Interviewer: The target is the bacterial peptide methionine sulfoxide reductase MsrA: MHRPCLLFPSVLILLSTITHAENRTALFAGGCFWCMESPFDKLEGVIDTATGYAGGSLEYPTYKEVSTGETTHLEVVQVTYDPEKASFKKLLEVFWVNIDPLDSLGQFCDRGSPYLTAIFYGSIKEEKLAQDSKSYVARILKQPIATKLVKLTKFWPAEIYHQDYYKKNPKQYKFYRGKCGRDRRLKELWANKTLLLDI

The starting minibinder is: METSKEFFEKNGPENNPRIQEFLKSEKFEELVKLALESFPPGTTKEEVREFLREFLWVDPDGDIQVPPGLGFDIKKLQ

Folding the sequences together gives this model.
Amino acid sequence: MHRPCLLFPSVLILLSTITHAENRTALFAGGCFWCMESPFDKLEGVIDTATGYAGGSLEYPTYKEVSTGETTHLEVVQVTYDPEKASFKKLLEVFWVNIDPLDSLGQFCDRGSPYLTAIFYGSIKEEKLAQDSKSYVARILKQPIATKLVKLTKFWPAEIYHQDYYKKNPKQYKFYRGKCGRDRRLKELWANKTLLLDI
Amino acid sequence: METSKEFFEKNGPENNPRIQEFLKSEKFEELVKLALESFPPGTTKEEVREFLREFLWVDPDGDIQVPPGLGFDIKKLQ
């Protein structure tokens, strides 16, 4: 009596080899995190966004603490994405056209250190892509780029009422984004320009 | 779990007596003057008042908070 054990292990191996690649995360500081979820959520291949704090040393930071400008934390968005549908390079394209790369003091009406721009990199490949994208943006805008490239640090999720702000508070979001001058400034920066990273 | 919408409806300007009282105060007018400096040139004080009336909230500790990035700690108003 021969046991068909070879067929069962082979079937299990085949099932395990058809799984998709694991999702990846990226971390960006683009000023007010209420405004930064929407551009990434619209990109095909983005699974989720989360607002939070990163880049400072204070553990378990709160909005109240970070907004003082005394913690060195930045407001950030963490982007979770499917690497088969999106790429870090595509996320960089979304990031750059949604921030003011020339502003070293804040973003739009949001002034001070928590609202500075940064790209966090977690690997040599990400660092290279970020560096190349910054150089490319500098050539397009013909100016020095204020956005920092930062080695990835721990992400601290923001308070739950800051998550999905644009979805849950659409009237307030539209009013904030409009009155803060974000869209007007982005139009000035990118009018008649297309950002397609050839890097 | 309280959603972002439920939180800001409860703790925002329309439904929170602390915010409604603050909006009548001299501290609110001081906030308007300070916040105006963060807005584009040509922005009026009334436009800043309208903005702040939409975006003040009371945090879980009971403190009035301002929108991100106005470079201002509201507790410093005396």
């Amino acid at each position: 009596m021969h046991r068909p054990c070879l067929l069962f292990p082979s079937v299990l191996i085949l099932l395990s080899t058809i799984t998709h690649a694991e999702n990846r995360t990226a971390l960006f500081a683009g000023g007010c995190f209420w405004c930064m979820e929407s551009p990434f959520d619209k990109l095909e291949g983005v699974i989720d966004t989360a607002t939070g704090y990163a880049g400072g040393s204070l553990e378990y930071p709160t909005y109240k603490e970070v907004s003082t400008g005394e913690t060195t934390h930045l407001e950030v968005v963490q982007v979770t994405y499917d690497p088969e549908k999106a790429s870090f390079k595509k996320l960089l394209e979304v990031f750059w056209v949604n921030i003011d790369p020339l502003d070293s003091l804040g973003q739009f009406c949001d002034r001070g250190s928590p609202y500075l721009t940064a790209i966090f990199y977690g690997s040599i490949k990400e660092e290279k892509l970020a560096q190349d994208s910054k150089s490319y943006v500098a050539r397009i805008l013909k100016q020095p780029i204020a956005t920092k490239l930062v080695k990835l640090t721990k992400f601290w999720p923001a308070e739950i009422y800051h998550q999905d702000y644009y979805k849950k508070n659409p009237k307030q979001y539209k009013f904030y984004r409009g009155k803060c001058g974000r869209d007007r400034r982005l139009k000035e920066l990118w009018a008649n320009k297309t950002l397609l990273l050839d890097i | 779990m309280e959603t972002s919408k439920e939180f800001f409806e409860k703790n925002g300007p329309e439904n929170n007596p602390r915010i409604q009282e603050f909006l009548k105060s001299e501290k609110f007018e001081e906030l308007v003057k300070l916040a105006l400096e963060s807005f584009p040139p040509g922005t009026t004080k009334e436009e800043v008042r309208e903005f702040l009336r939409e975006f003040l909230w009371v945090d879980p500790d009971g403190d009035i908070q301002v929108p991100p990035g106005l470079g201002f700690d509201i507790k410093k108003l005396q």

Designer: Every structure and binding outcome here is a prediction, with no measurement behind it.

Interviewer: Does the variant with alanine in place of the binder's Lys5, methionine in place of Glu50 and tyrosine in place of Gln65 outperform the start?

Designer: No, it is predicted to underperform, so the start remains our reference. The original residues rest against target Lys168, Phe175 and Lys64, respectively. The variant cannot be placed reliably, leaving the cause unclear.

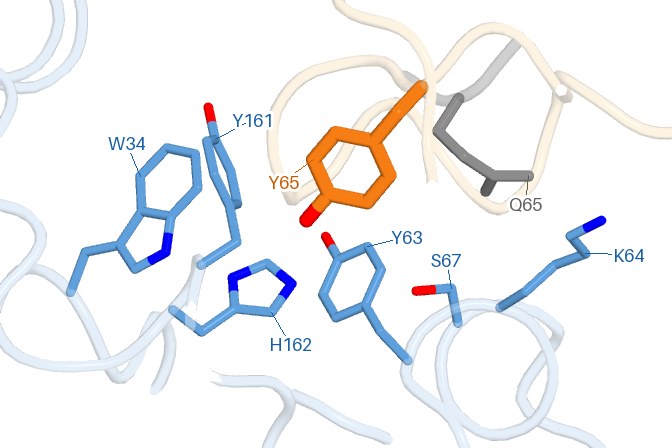
Tyrosine (orange) in place of binder Gln65 (gray), with target residues including Tyr63 and Lys64 in blue. Throughout, dashed lines are the polar contacts of just the one model drawn; the text follows the consensus of the predictions, so the two can differ.

Interviewer: Does the variant with tyrosine in place of Phe7 and valine in place of Pro68 lose affinity?

Designer: Yes, predicted affinity falls. In the reference, Phe7 lies against target Tyr161, while Pro68 nestles among target Cys32, Trp34, Tyr63 and Tyr115. Proline's compact ring may suit that pocket, but there is no dependable variant structure to check.

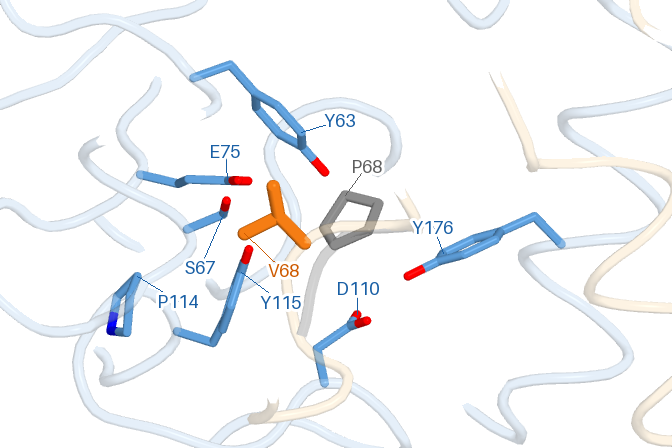
Valine in place of binder Pro68, overlaid on the reference pose, with target Tyr63, Tyr115 and Tyr176.

Interviewer: What happens to binding with phenylalanine in place of Ser38 and isoleucine in place of Gln65?

Designer: It is expected to stay put, and the reference stands. Phe38 leans on target Arg111, which serine only grazes, and Ile65 reaches target Tyr63 as well as Lys64. Binder Val66 loses its backbone hydrogen bond to that tyrosine, perhaps cancelling the gains.

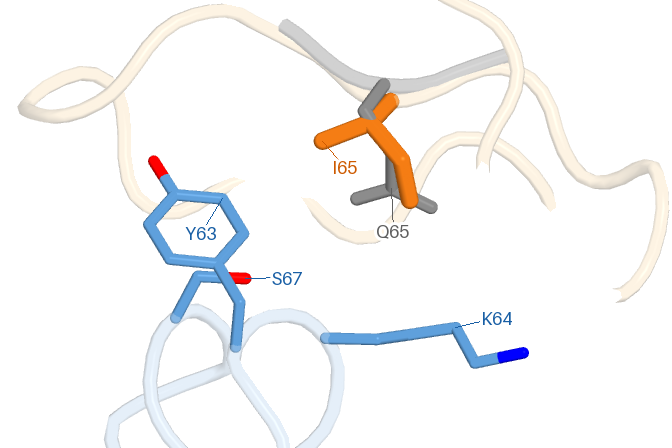
Isoleucine in place of binder Gln65, with target Tyr63, Lys64 and Ser67.

Interviewer: How would serine in place of Pro67 and tyrosine in place of Lys75 change engagement?

Designer: They greatly strengthen modelled engagement, making this the reference. Tyr75 packs against target Lys64, where lysine put two positive charges together. Ser67 keeps proline's contact with target Tyr176, adding Trp34 and a backbone hydrogen bond to Tyr63. Binder Gly69 and Gly71 gain backbone bonds to target Asp110 and Arg111. Both reduced repulsion and a more pliable loop could contribute.

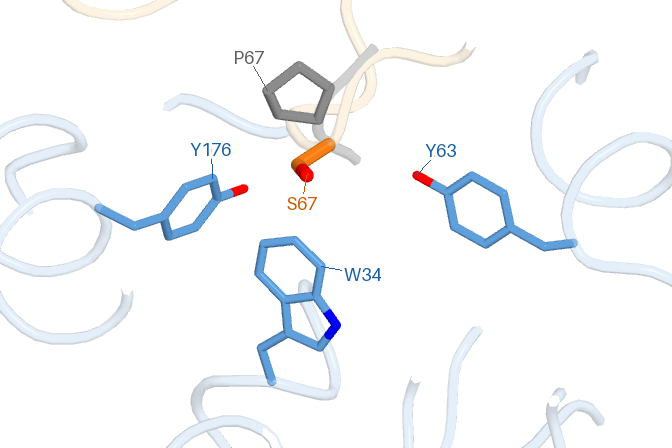
Serine in place of binder Pro67, with target Trp34, Tyr63 and Tyr176.

Interviewer: Is the variant with tryptophan in place of Ser4 and valine in place of Pro60 a poorer binder?

Designer: Yes, far poorer by prediction, with no trustworthy placement. Ser4, in the first helix, hydrogen-bonds to target Asn169 and the backbone of Tyr161, a residue binder Pro60 also touches. Tryptophan may be too bulky for serine's niche.

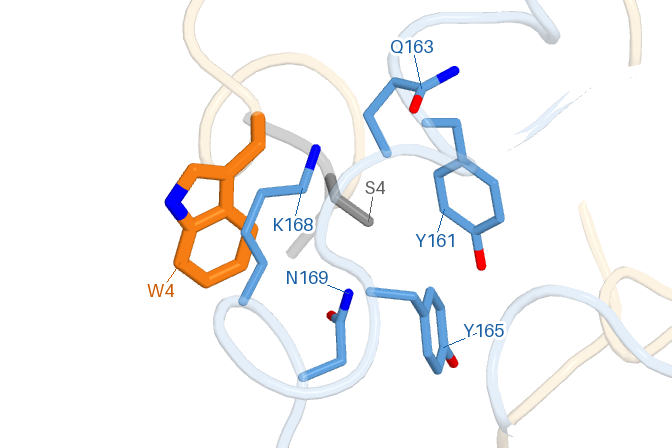
Tryptophan in place of binder Ser4, with target Tyr161, Lys168 and Asn169.

Interviewer: Can you tell me whether glutamate in place of Lys5 and phenylalanine in place of Leu70 damage the interface?

Designer: Predicted binding holds, and the reference stays. Before and after, position 5 only brushes target Lys168 and Asn169, and position 70 skims target Cys109 and Arg111, which may explain the tolerance.

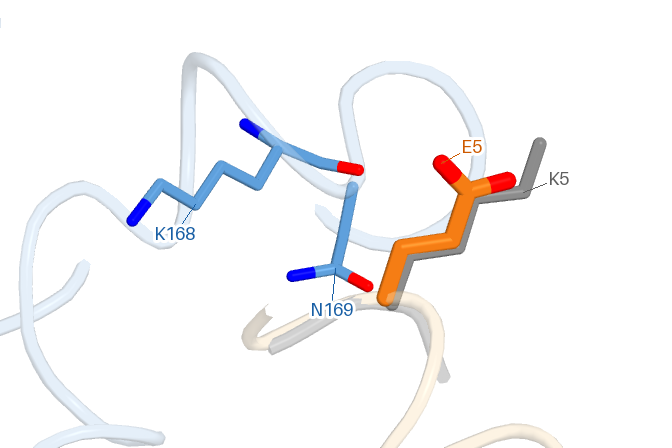
Glutamate in place of binder Lys5, with target Lys168 and Asn169.

Interviewer: Does the variant with glutamate in place of Lys5, phenylalanine in place of Trp57 and proline in place of Val66 outperform the reference?

Designer: No, it is computed to underperform badly. Glu5 stays peripheral, and Pro66 keeps the backbone bond to target Tyr63. In the first strand, Phe57 trades target His162 for Tyr161, while binder Gly71 loses its bond to target Arg111. The smaller ring or a stiffer backbone could be responsible.

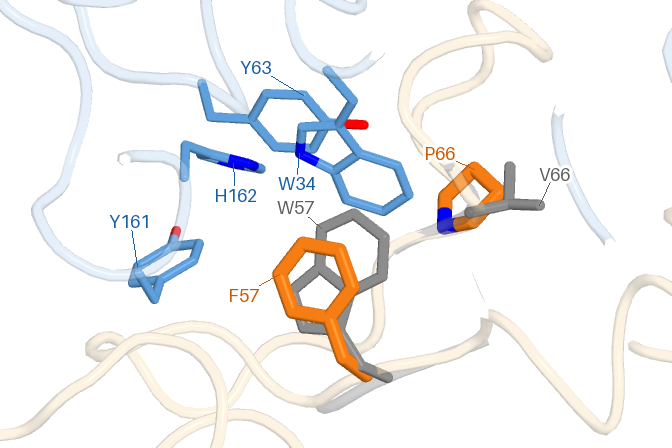
Phenylalanine and proline in place of binder Trp57 and Val66, with target Tyr63, Tyr161 and His162.

Interviewer: Does the variant with aspartate in place of Ser38 and leucine in place of Ser67 lose affinity?

Designer: Yes, the predicted loss is large, and no convincing complex emerges. Ser38 sits against target Cys109 and Arg111, and binder Ser67 against target Trp34 and Tyr176. Burying a charge or crowding the loop might be costly.

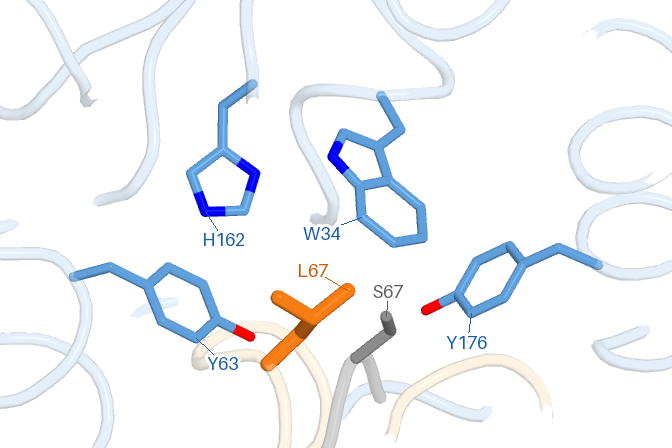
Leucine in place of binder Ser67, overlaid on the reference pose, with target Trp34, Tyr63 and Tyr176.

Interviewer: What happens with alanine in place of Ser38, phenylalanine in place of Leu70 and asparagine in place of Asp73?

Designer: Predicted binding goes up, and all three enter the reference. Asp73 sat near the target's negative Glu70; neutral asparagine hydrogen-bonds to it and touches target Thr68, plausibly relieving repulsion. Ala38 and Phe70 keep their predecessors' contacts, while binder Phe39 and Phe51 gain target Lys179 and Cys180, respectively. No substitution can be credited alone.

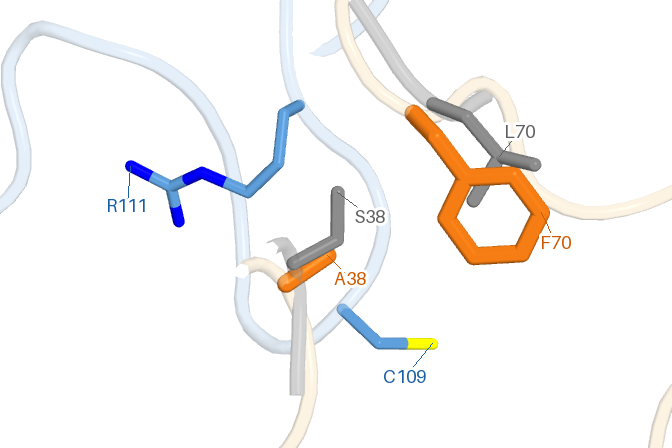
Alanine and phenylalanine in place of binder Ser38 and Leu70, with target Cys109 and Arg111.

Interviewer: How would threonine in place of Ser4, tryptophan in place of Phe8 and phenylalanine in place of Trp57 change engagement?

Designer: They sharply weaken modelled engagement. Trp8 adds a hydrogen bond to the backbone of target Tyr161, but Thr4 switches serine's bonds to target Ile160 and Gln163, and Phe57 again loses target His162. Those changes may outweigh the added bond.

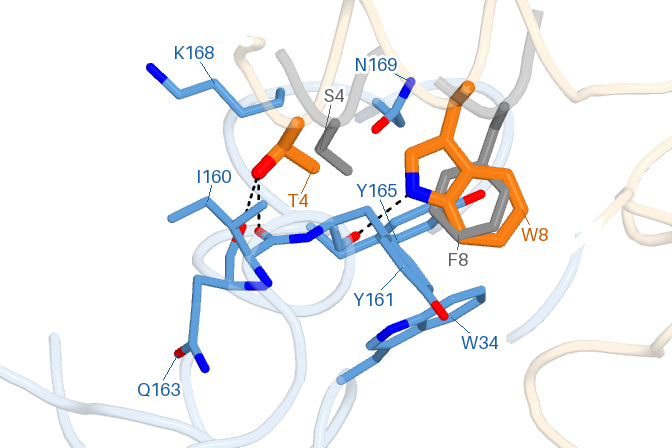
Threonine and tryptophan in place of binder Ser4 and Phe8, with target Ile160, Tyr161 and Gln163.

Interviewer: Is the variant with leucine in place of Phe55, valine in place of Ser67 and proline in place of Phe70 a poorer binder?

Designer: Yes, it is predicted to be much poorer, and its position is uncertain. Phe55, in the fourth helix, meets target Trp34, Gln172, Phe175 and Tyr176, a largely aromatic patch that leucine may fill less well. Valine and proline could also distort the loop running past target Trp34 and Arg111.

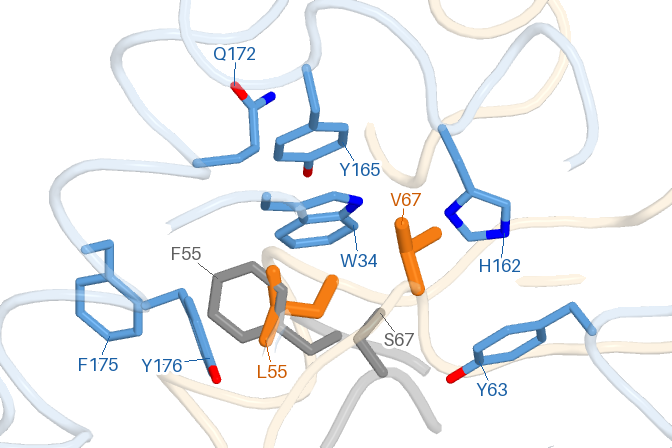
Leucine and valine in place of binder Phe55 and Ser67, with target Trp34, Phe175 and Tyr176.

Interviewer: Do leucine in place of Phe39, phenylalanine in place of Trp57 and proline in place of Ser67 damage the interface?

Designer: Yes, binding is expected to suffer. Leu39 gives up phenylalanine's packing against target Cys109 and Lys179, and Phe57 misses target His162, while Pro67 still touches target Trp34. Shrinking the two aromatics is a plausible cause.

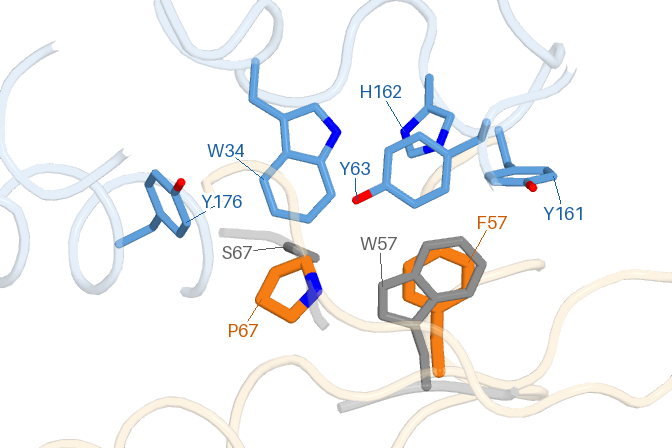
Phenylalanine and proline in place of binder Trp57 and Ser67, with target Trp34, Tyr63 and His162.

Interviewer: Does the variant with threonine in place of Ser4 and tryptophan in place of Phe8 outperform the reference?

Designer: No, it underperforms in the prediction, though less than when Phe57 accompanies this pair, which argues for keeping Trp57. Trp8 again bonds to target Tyr161, but Thr4 exchanges serine's hydrogen bonds for bonding to target Lys168. Its branched side chain may fit awkwardly.

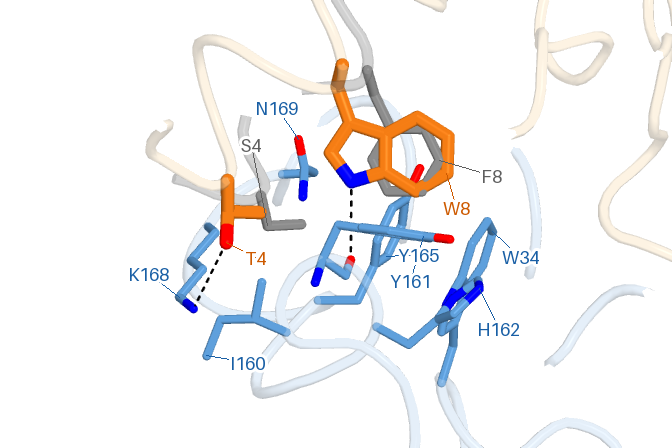
Threonine and tryptophan in place of binder Ser4 and Phe8, with target Tyr161, Lys168 and Asn169.

Interviewer: Does the variant with glutamate in place of Lys5 and tryptophan in place of Phe8 lose affinity?

Designer: No, it gains predicted affinity and becomes the reference. Trp8 keeps phenylalanine's contacts with target Trp34, Tyr161 and Tyr165, and its ring NH can donate the bond to Tyr161's backbone. Glu5 makes no lasting contact. I infer that Trp8 helps and Thr4 masked this, though Glu5's charge could matter. Ser4 loses its hydrogen bonds here too, so their loss alone cannot explain the threonine results.

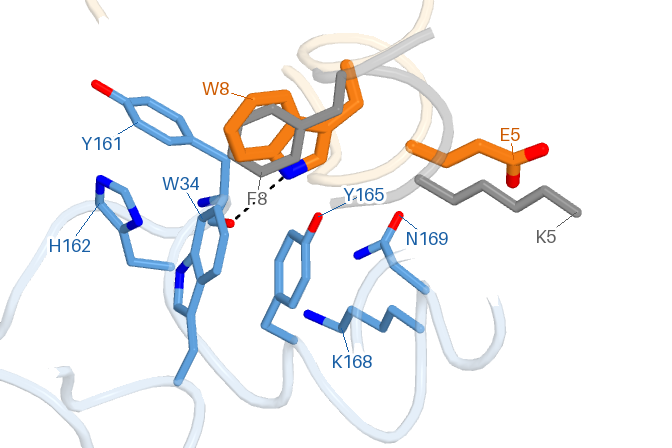
Glutamate and tryptophan in place of binder Lys5 and Phe8, with target Trp34, Tyr161 and Lys168.

Interviewer: What happens to binding with threonine in place of Phe39 and glutamine in place of Pro41?

Designer: It is predicted to drop steeply. Thr39 loses phenylalanine's contact with target Lys179, and binder Phe51 leaves target Cys180. Neither residue at 41 holds the target, though proline may brace this loop.

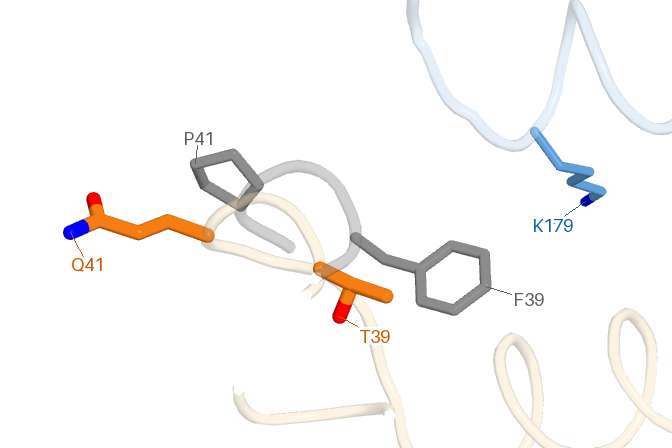
Threonine and glutamine in place of binder Phe39 and Pro41, with target Lys179.

Interviewer: How would serine in place of Ala38 and phenylalanine in place of Trp57 change engagement?

Designer: Computed engagement becomes far weaker. Ser38 retains target Arg111 but loses Cys109, Phe57 loses target His162, and binder Phe39 and Phe51 slip off target Lys179 and Cys180. Either substitution could be loosening the fit.

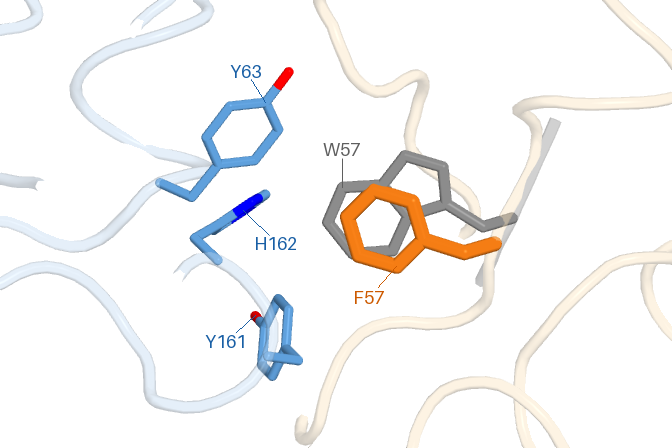
Phenylalanine in place of binder Trp57, with target Tyr63, Tyr161 and His162.

Interviewer: Is the variant with serine in place of Ala38 and proline in place of Val66 a poorer binder?

Designer: Yes, far poorer by prediction. Both positions keep their contacts, so these explain little. Elsewhere, binder Phe51, Phe55 and Asp59 lose target Cys180, Trp34 and Lys64, respectively. Serine favors helices less than alanine, and proline can disrupt a strand, so the effect may be indirect.

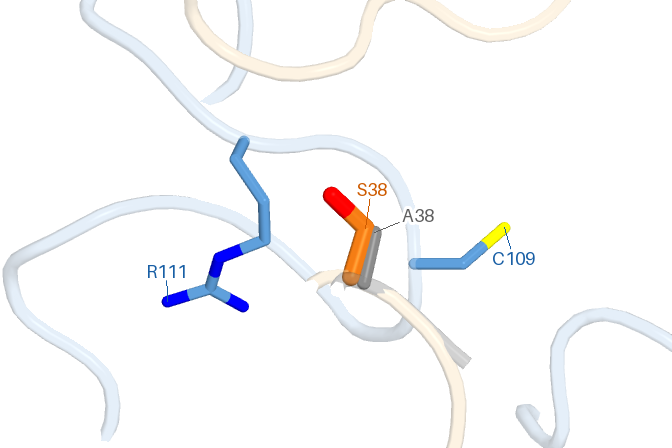
Serine in place of binder Ala38, with target Cys109 and Arg111.

Interviewer: Which design comes out best?

Designer: The one carrying Glu5, Trp8, Ala38, Ser67, Phe70, Asn73 and Tyr75, predicted to bind far better than the start, with a confidently modelled interface: METSEEFWEKNGPENNPRIQEFLKSEKFEELVKLALEAFPPGTTKEEVREFLREFLWVDPDGDIQVSPGFGFNIYKLQ

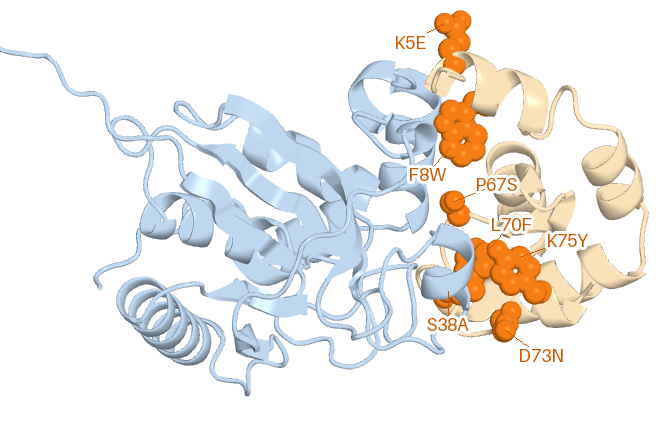
The final complex, with the target pale blue, the binder pale orange and side chains that differ from the start as orange spheres.

Interviewer: What does this target want from a binder?

Designer: The predictions favor aromatics against its aromatic surface: binder Phe7, Trp8 and Trp57 around target Tyr161, and binder Phe51 and Phe55 on target Tyr176, with Phe39 alongside. They favor small residues at binder positions 4, 38 and 67, and a loop whose Pro68 packs closely while Gly69 and Gly71 bond to the backbone of target Arg111. Charges are best matched, with binder Asp59, Asp61 and Asp63 facing target Lys64, and neutral residues at binder positions 73 and 75.

They disfavor like charges near target Lys64 and Glu70 and, in the binder, bulk or branching at 4, smaller side chains at 39, 55 or 57, proline at 66, and leucine or valine at 67. Because the substitutions come in groups, these individual preferences remain inferences.